Target, a DUF4248 domain-containing protein: MQENEVKKSAITINDYYAKLSKKEKSQILGYLITHYGFRYNTIQQKLTGKSDFNPRDLLVVKTVIKEDLWRSN

Starting nanobody, numbered sequentially rather than by an antibody scheme: QLQLVESGGGLVQAGGSLRLSCTASGSVDVQGWFRQGPGKEREFVASISVSTGRTYYVDSVKGRFTISRDNAKNTLYLQMNSLKSEDTAVYYCAADQDLRGRIEVHWGKGTRVTVSS

Structure prediction before any mutation:
């Protein structure tokens, strides 16, 4: 049973990211940068709640989290 | 419960065009298209904000694909021109009803697009 299956529909993106380990944070950031072209500082600020997501970024990041896409590669 | 129904997929020759449709059963804040090619993970294609009409595209489809919405029909469209073999995928309509950031994304069942060389 995988402990990394947090109930994603019950929390915000910021809460989800805050609960990740340092290694996991690096992994999801790397995934988003590599696959979606986010700039490191920009996406880190959005994931930590220091700046807002636009609607496209919300849809993309929610999808990556809900489908666990970042954990497979 | 929000329902998303896609249509318009099919087989088309490279260089050809298709128009995908997605009708939503209720109010949405953002609609968009994702696609999943053979042996690949689901990837973003395009989105539109319902309130502002602002659109976003992945770089590989810019200039070839146009996303639009008919608000009276509550229907999202994707006009796909100059199709390439790498556009072959199942195309999924996606919608977000919560811009506050709760992790909720609604999906349609997908519509298959095959681009033959």
């Amino acid at each position: 049973m995988q402990e990394n299956e947090v109930k994603k529909s019950a929390i915000t993106i910021n809460d989800y990211y805050a609960k990740l380990s340092k290694k996991e944070k690096s992994q999801i950031l790397g995934y988003l940068i590599t696959h979606y072209g986010f700039r490191y500082n920009t996406i880190q600020q959005k994931l930590t709640g220091k700046s807002d997501f636009n609607p496209r970024d919300l849809l993309v990041v929610k999808t990556v989290i809900k489908e666990d896409l970042w954990r497979s590669n | 419960q929000l329902q998303l129904v896609e249509s318009g997929g099919g087989l088309v020759q490279a260089g050809g065009s298709l128009r995908l449709s997605c009708t939503a059963s209720g109010s949405v804040d953002v609609q968009g298209w994702f696609r999943q090619g053979p042996g690949k993970e689901r990837e973003f294609v395009a989105s539109i904000s319902v309130s502002t009409g602002r659109t976003y595209y992945v770089d590989s489809v810019k200039g070839r694909f146009t996303i639009s919405r008919d608000n009276a029909k509550n229907t999202l469209y994707l006009q796909m021109n100059s199709l390439k073999s790498e556009d072959t995928a199942v195309y999924y309509c996606a919608a977000d009803q919560d811009l506050r950031g709760r992790i909720e994304v609604h999906w349609g069942k997908g519509t298959r697009v095959t681009v033959s060389s």

All structures and binding changes described here are computational predictions, not experimental observations.

## Variant 1: R54E/E104I

Following R54E/E104I, the binder is predicted to hold the target more tightly than the starting sequence does. Position 54, in CDR2, has no stable target contact as either arginine or glutamate. Position 104, in CDR3, only grazes target S9 and K62 before and after. Elsewhere, binder I103 loses contact with target K8, and binder V105 with target L59. The contacts do not explain the gain. Both swaps enter the parent sequence, the best design so far, on which each new variant is built.

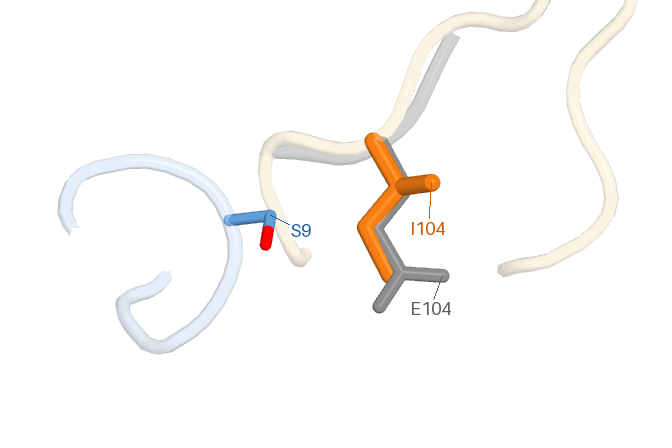
E104I beside target S9, with the old side chain in gray, the new one in orange and the target residue in blue. Only one of the repeated predictions is pictured each time, with dashes for its possible hydrogen bonds; the text follows the consensus of the predictions, so the two can differ.

## Variant 2: D98I/R100L

According to the prediction, the D98I/R100L variant binds worse than the parent sequence. In the parent's CDR3, the D98 backbone hydrogen-bonds to target K62, and R100 lightly touches target T12. The variant cannot be placed reliably on the target, so its contacts are unknown. Replacing two charged residues with hydrophobic ones may alter the loop's shape. Neither swap is kept.

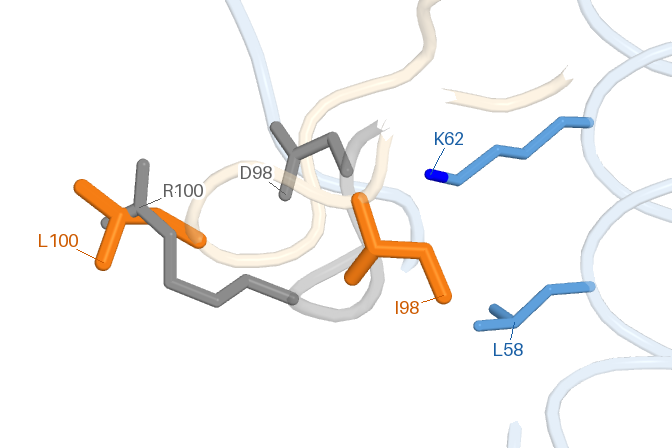
D98I/R100L with target L58 and K62.

## Variant 3: A95W/G101E

The binder bearing A95W/G101E is expected to stick to the target less well than the parent sequence. Binder A95, at the base of CDR3, originally grazes target L59, while binder G101 shares a backbone-to-backbone hydrogen bond with target I13. No dependable bound structure emerges for the variant. Both swaps enlarge very small residues, so crowding at either site is plausible. The parent is unchanged.

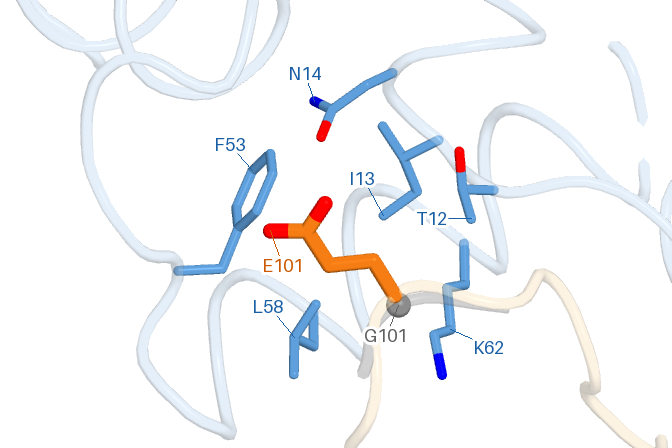
G101E with target T12, I13, N14, F53, L58 and K62.

## Variant 4: G101W

Here G101W lowers predicted binding relative to the parent sequence. The model finds no trustworthy placement, leaving the fate of the backbone bond to target I13 unknown. This single swap does show that position 101 is sensitive by itself. The loop may need glycine's small size or backbone freedom to lie against the target, and G101 stays.

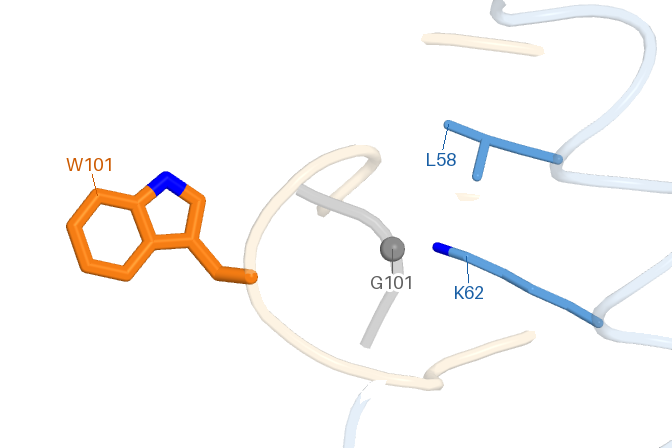
G101W laid onto the parent's pose, with target L58 and K62.

## Variant 5: D98E/V105I

The computed binding call for D98E/V105I is essentially no change from the parent sequence. Binder E98 retains aspartate's negative charge and its backbone hydrogen bond to target K62. Near the end of CDR3, I105 rests against target K62 as valine did, and its backbone adds a hydrogen bond to target K66. These conservative swaps appear tolerated together, but they bring no clear benefit and are not carried forward.

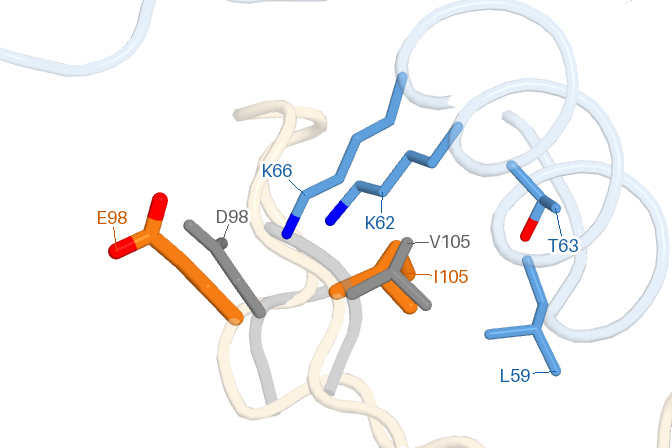
D98E/V105I with target L59, K62, T63 and K66.

## Variant 6: Y56R

With Y56R, modelled binding comes out far stronger than for the parent sequence. The tyrosine, on the binder strand just after CDR2, lies against only the target's R56. The new arginine keeps that contact, packs against target F38, hydrogen-bonds to the backbone of target Y36 and forms a salt bridge with target D57. Its long, positively charged side chain probably suits a site offering both a carboxylate and a backbone carbonyl.

Other contacts shift too. Binder S47 now hydrogen-bonds to the backbone of target R56, binder E54 hydrogen-bonds to target N54, and binder E41 meets target L69. Binder L99 and W107 lose their respective contacts with target L58 and E67. Y56R joins the parent sequence.

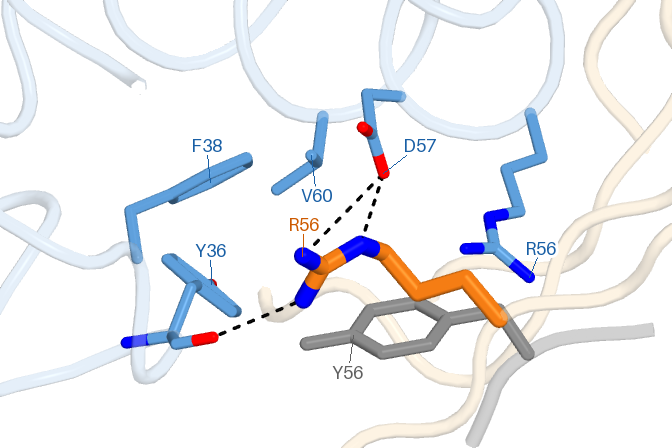
Binder Y56R with target Y36, F38, R56, D57 and V60.

## Variant 7: V30F

Following V30F, the binder is predicted to hold the target far less tightly than the parent sequence. In CDR1, V30 fits against target P55 and L59, whereas phenylalanine contacts P55 and L58. Binder F34 also loses target L59, and binder E41 and E54 lose target L69 and N54. New contacts, from binder W107 to target E67 and binder E54 to target R56, do not compensate. The ring may be too bulky to let the binder sit closely over target L59. V30 is retained.

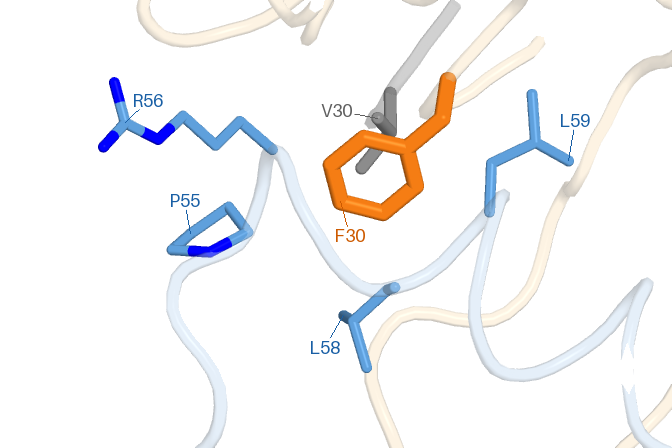
V30F with target P55, R56, L58 and L59.

## Variant 8: S49A/R100G

According to the prediction, the S49A/R100G variant binds better than the parent sequence. In CDR2, S49 only brushes target P55 and R56, while alanine packs against both. A methyl group plausibly suits the proline ring and the arginine's hydrocarbon stem better than a hydroxyl does. Binder position 100 stays in marginal contact with target T12, although glycine could ease the turn of CDR3. The two contributions cannot be separated, and both swaps are carried forward.

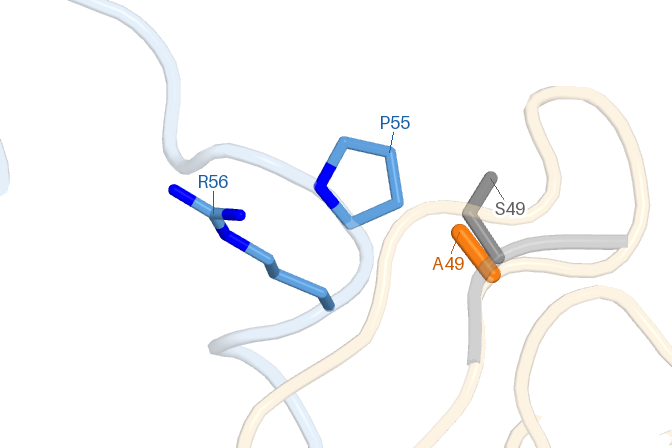
S49A with target P55 and R56.

## Variant 9: A49Q/G101F

The binder bearing A49Q/G101F is expected to stick far less well than the parent sequence. Binder Q49 keeps alanine's contact with target P55 but loses target R56. Binder F101 gives up the backbone bond to target I13 and merely skims I11, T12 and K62. Its neighbour R102 trades a hydrogen bond to the target K7 backbone for packing against target A10. Added bulk at either position could be responsible, and both swaps are dropped.

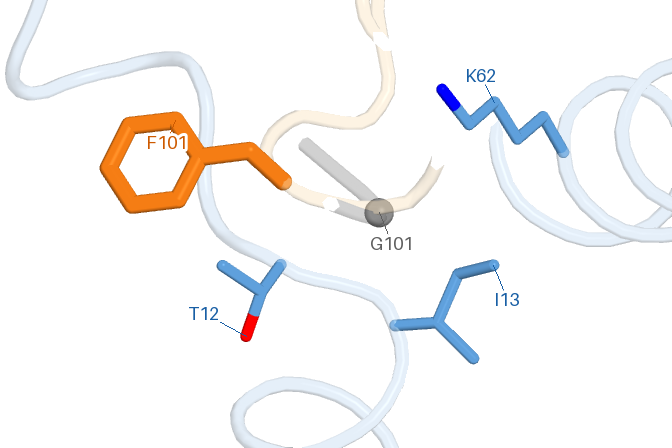
G101F with target T12, I13 and K62.

## Variant 10: Q97I/I103L

Here Q97I/I103L keeps predicted binding about level with the parent sequence. In CDR3, I97 cannot make glutamine's hydrogen bond to target K7, and binder R102 and I104 also lose contacts around target K7 and A10. Binder L103 preserves isoleucine's backbone bond to target I11 and its seat among I11, T12, I13, Y16, K62, I65 and K66. It adds packing with target K8 and a backbone bond to target K66, while binder R42 gains a salt bridge to target E67. Gains and losses may cancel, and the parent stands.

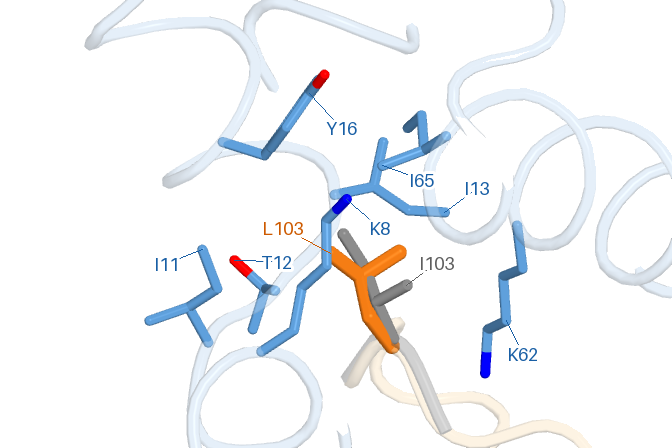
I103L with target K8, I11, T12, I13, Y16, K62 and I65.

## Variant 11: Q31N

The computed binding call for Q31N is no appreciable change from the parent sequence. This residue, at the end of CDR1, makes only glancing contact with target L59 as either amide. Shortening a side chain that is so little engaged appears to matter little. Q31 remains.

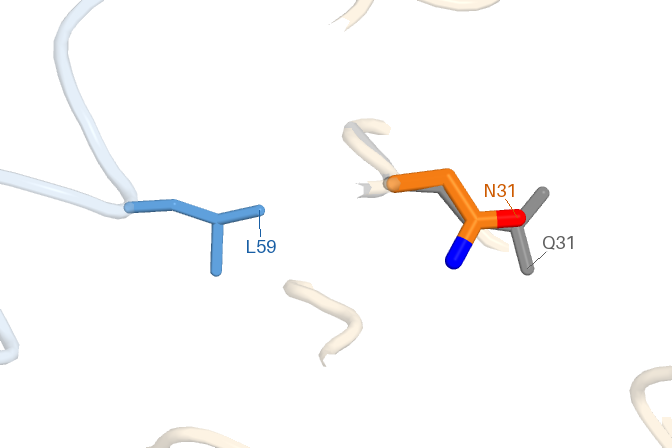
Q31N with target L59.

## Variant 12: I103Y/V105L

With I103Y/V105L, modelled binding comes out far weaker than for the parent sequence. Binder Y103 still meets target T12, I13, Y16 and I65, but loses the backbone bond to I11 and the packing with I11, K62 and K66. Binder L105 keeps target K62 and exchanges L59 for T63 and K66. Binder D96 also leaves target L59, and binder R102 loses its bond to target K7. The larger, polar-tipped ring probably fits poorly where isoleucine and leucine sit, although V105L may share the blame. Neither swap is kept.

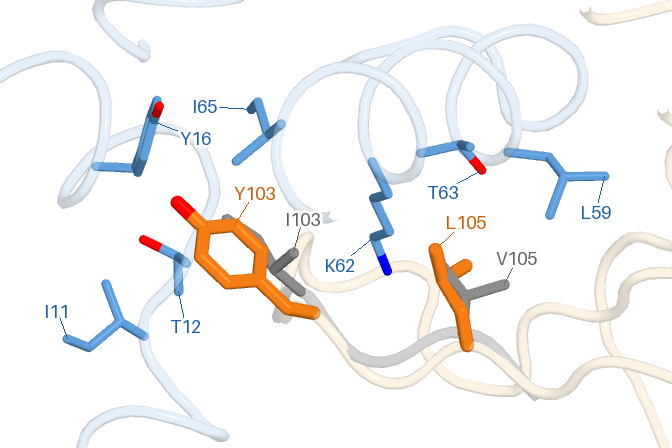
I103Y/V105L with target I11, T12, Y16, L59, K62, T63 and I65.

## Variant 13: D96E/Q97Y

Following D96E/Q97Y, the binder is predicted to hold the target far less tightly than the parent sequence. In the parent's CDR3, D96 lies against target L59 and K62 and forms a salt bridge with that lysine, while Q97 hydrogen-bonds to target K7. The variant has no reliable bound arrangement to compare. Glutamate preserves the charge, so its extra length, the tyrosine's bulk or both may be at fault. The parent is unchanged.

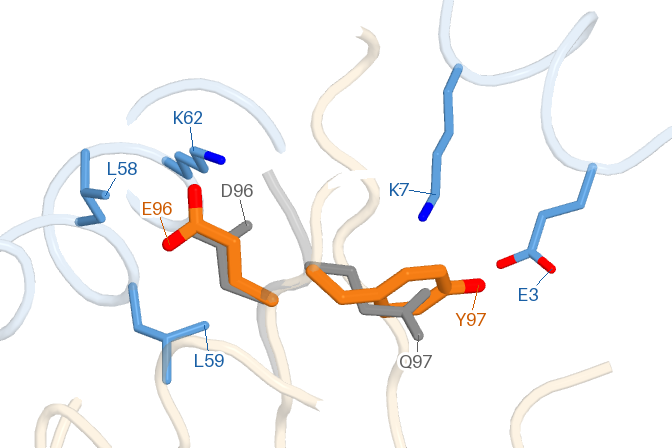
D96E/Q97Y laid onto the parent's pose, with target E3, K7, L58, L59 and K62.

## Variant 14: G32D/D98Y

According to the prediction, the G32D/D98Y variant binds far worse than the parent sequence. Binder G32, just after CDR1, originally grazes target L59, and the backbone of binder D98 bonds to target K62. The variant's placement is too uncertain to assign contacts. A new charge near the hydrophobic leucine could be costly, as could removing an acid near the lysine. Both swaps are discarded.

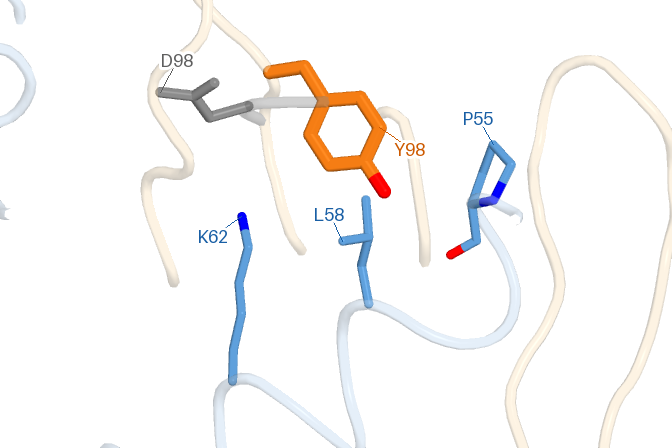
D98Y laid onto the parent's pose, with target P55, L58 and K62.

## Variant 15: A94V/G101F

The binder bearing A94V/G101F is expected to stick far less well than the parent sequence. At the base of CDR3, V94 contacts target L59 as alanine did. This time binder F101 keeps the backbone bond to target I13 and packs against I13 and L58, while binder R42 and F44 gain bonds to target E67 and Y36. However, binder V30, F34 and E41 lose target P55, L59 and L69, respectively. The larger side chains may be accommodated only by disturbing the fit elsewhere. Neither is adopted.

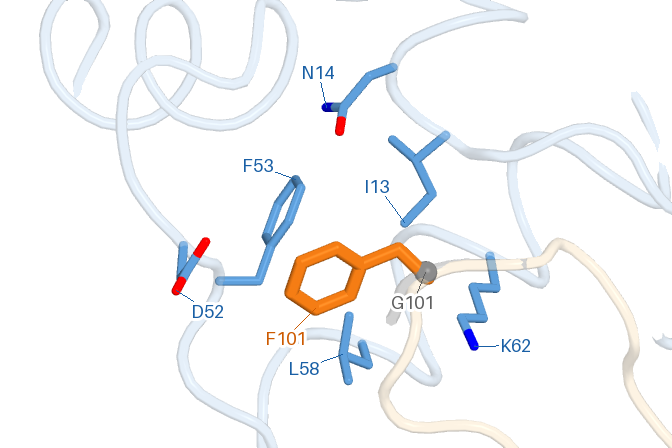
G101F with target I13, N14, D52, F53, L58 and K62.

## Variant 16: D98K/V105I

Here D98K/V105I lowers predicted binding relative to the parent sequence. Binder K98 loses the backbone bond to target K62, while binder I105 keeps target L59 and K62 and adds T63. Along CDR3, D96 leaves target L59, and G101 and R102 lose their hydrogen bonds to target I13 and K7. V105I is tolerated alongside D98E in an earlier parent, so the charge reversal is the likelier cause, perhaps through repulsion from target K62. The parent stands.

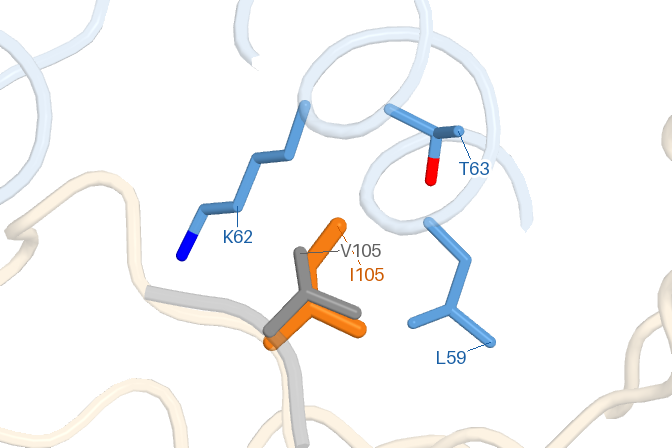
V105I with target L59, K62 and T63.

## Variant 17: R56Y

The computed binding call for R56Y is a loss against the parent sequence. The restored tyrosine touches only the target's R56, forfeiting the salt bridge to target D57, the bond to the Y36 backbone and the packing with F38. Hydrogen bonds from binder E41, E54 and T55 to target S72, N54 and R56 also disappear. The reversal supports arginine's value at binder position 56, and it is retained.

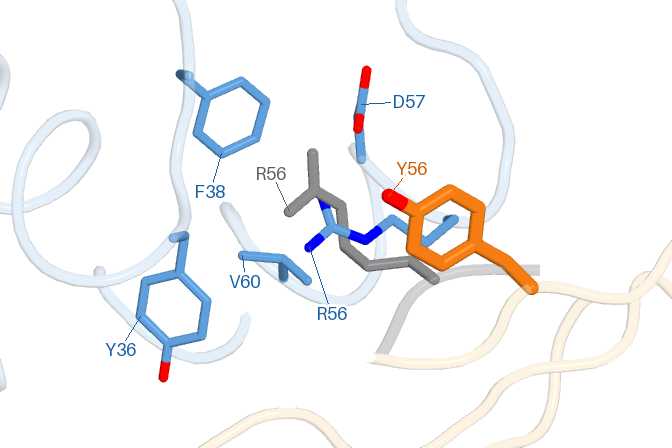
Binder R56Y with target Y36, F38, R56, D57 and V60.

## The resulting design and what the predictions favor

The best design overall carries S49A/R54E/Y56R/R100G/E104I. It is predicted to bind far better than the starting nanobody, with a confidently modelled interface.

Final sequence: QLQLVESGGGLVQAGGSLRLSCTASGSVDVQGWFRQGPGKEREFVASIAVSTGETRYVDSVKGRFTISRDNAKNTLYLQMNSLKSEDTAVYYCAADQDLGGRIIVHWGKGTRVTVSS

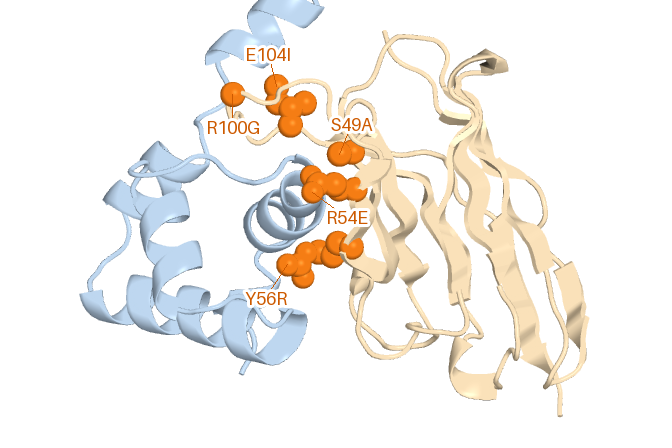
The whole final complex, with the target in pale blue, the binder in pale orange and side chains that differ from the start as orange spheres.

The predictions most clearly favor arginine at binder position 56, where it can reach target D57, F38 and the Y36 backbone. Around target P55 and L59, they favor compact nonpolar residues, namely binder V30, A49 and A94. Binder F34 and F44, neither of them varied, supply aromatic packing against target L59 and T63, and Y36 and V60, respectively.

In CDR3, the favored pattern is glycine at 101 and isoleucine or leucine at 103. Their backbones pair with target I13 and I11, and the aliphatic side chain sits among target I11, I13, Y16 and I65. Around target K62, the best designs keep binder D96 for its salt bridge, an acid at 98 and valine at 105, where isoleucine also appears tolerated.

The predictions argue directly against phenylalanine at binder position 30, tyrosine at 56 and tryptophan at 101. With less certainty, because the swaps come in pairs, they also discourage other side chains at 101, a long residue at 49, tyrosine at 103 and loss of the negative charge at 98. Overall, they favor a close fit with matched charges over added bulk.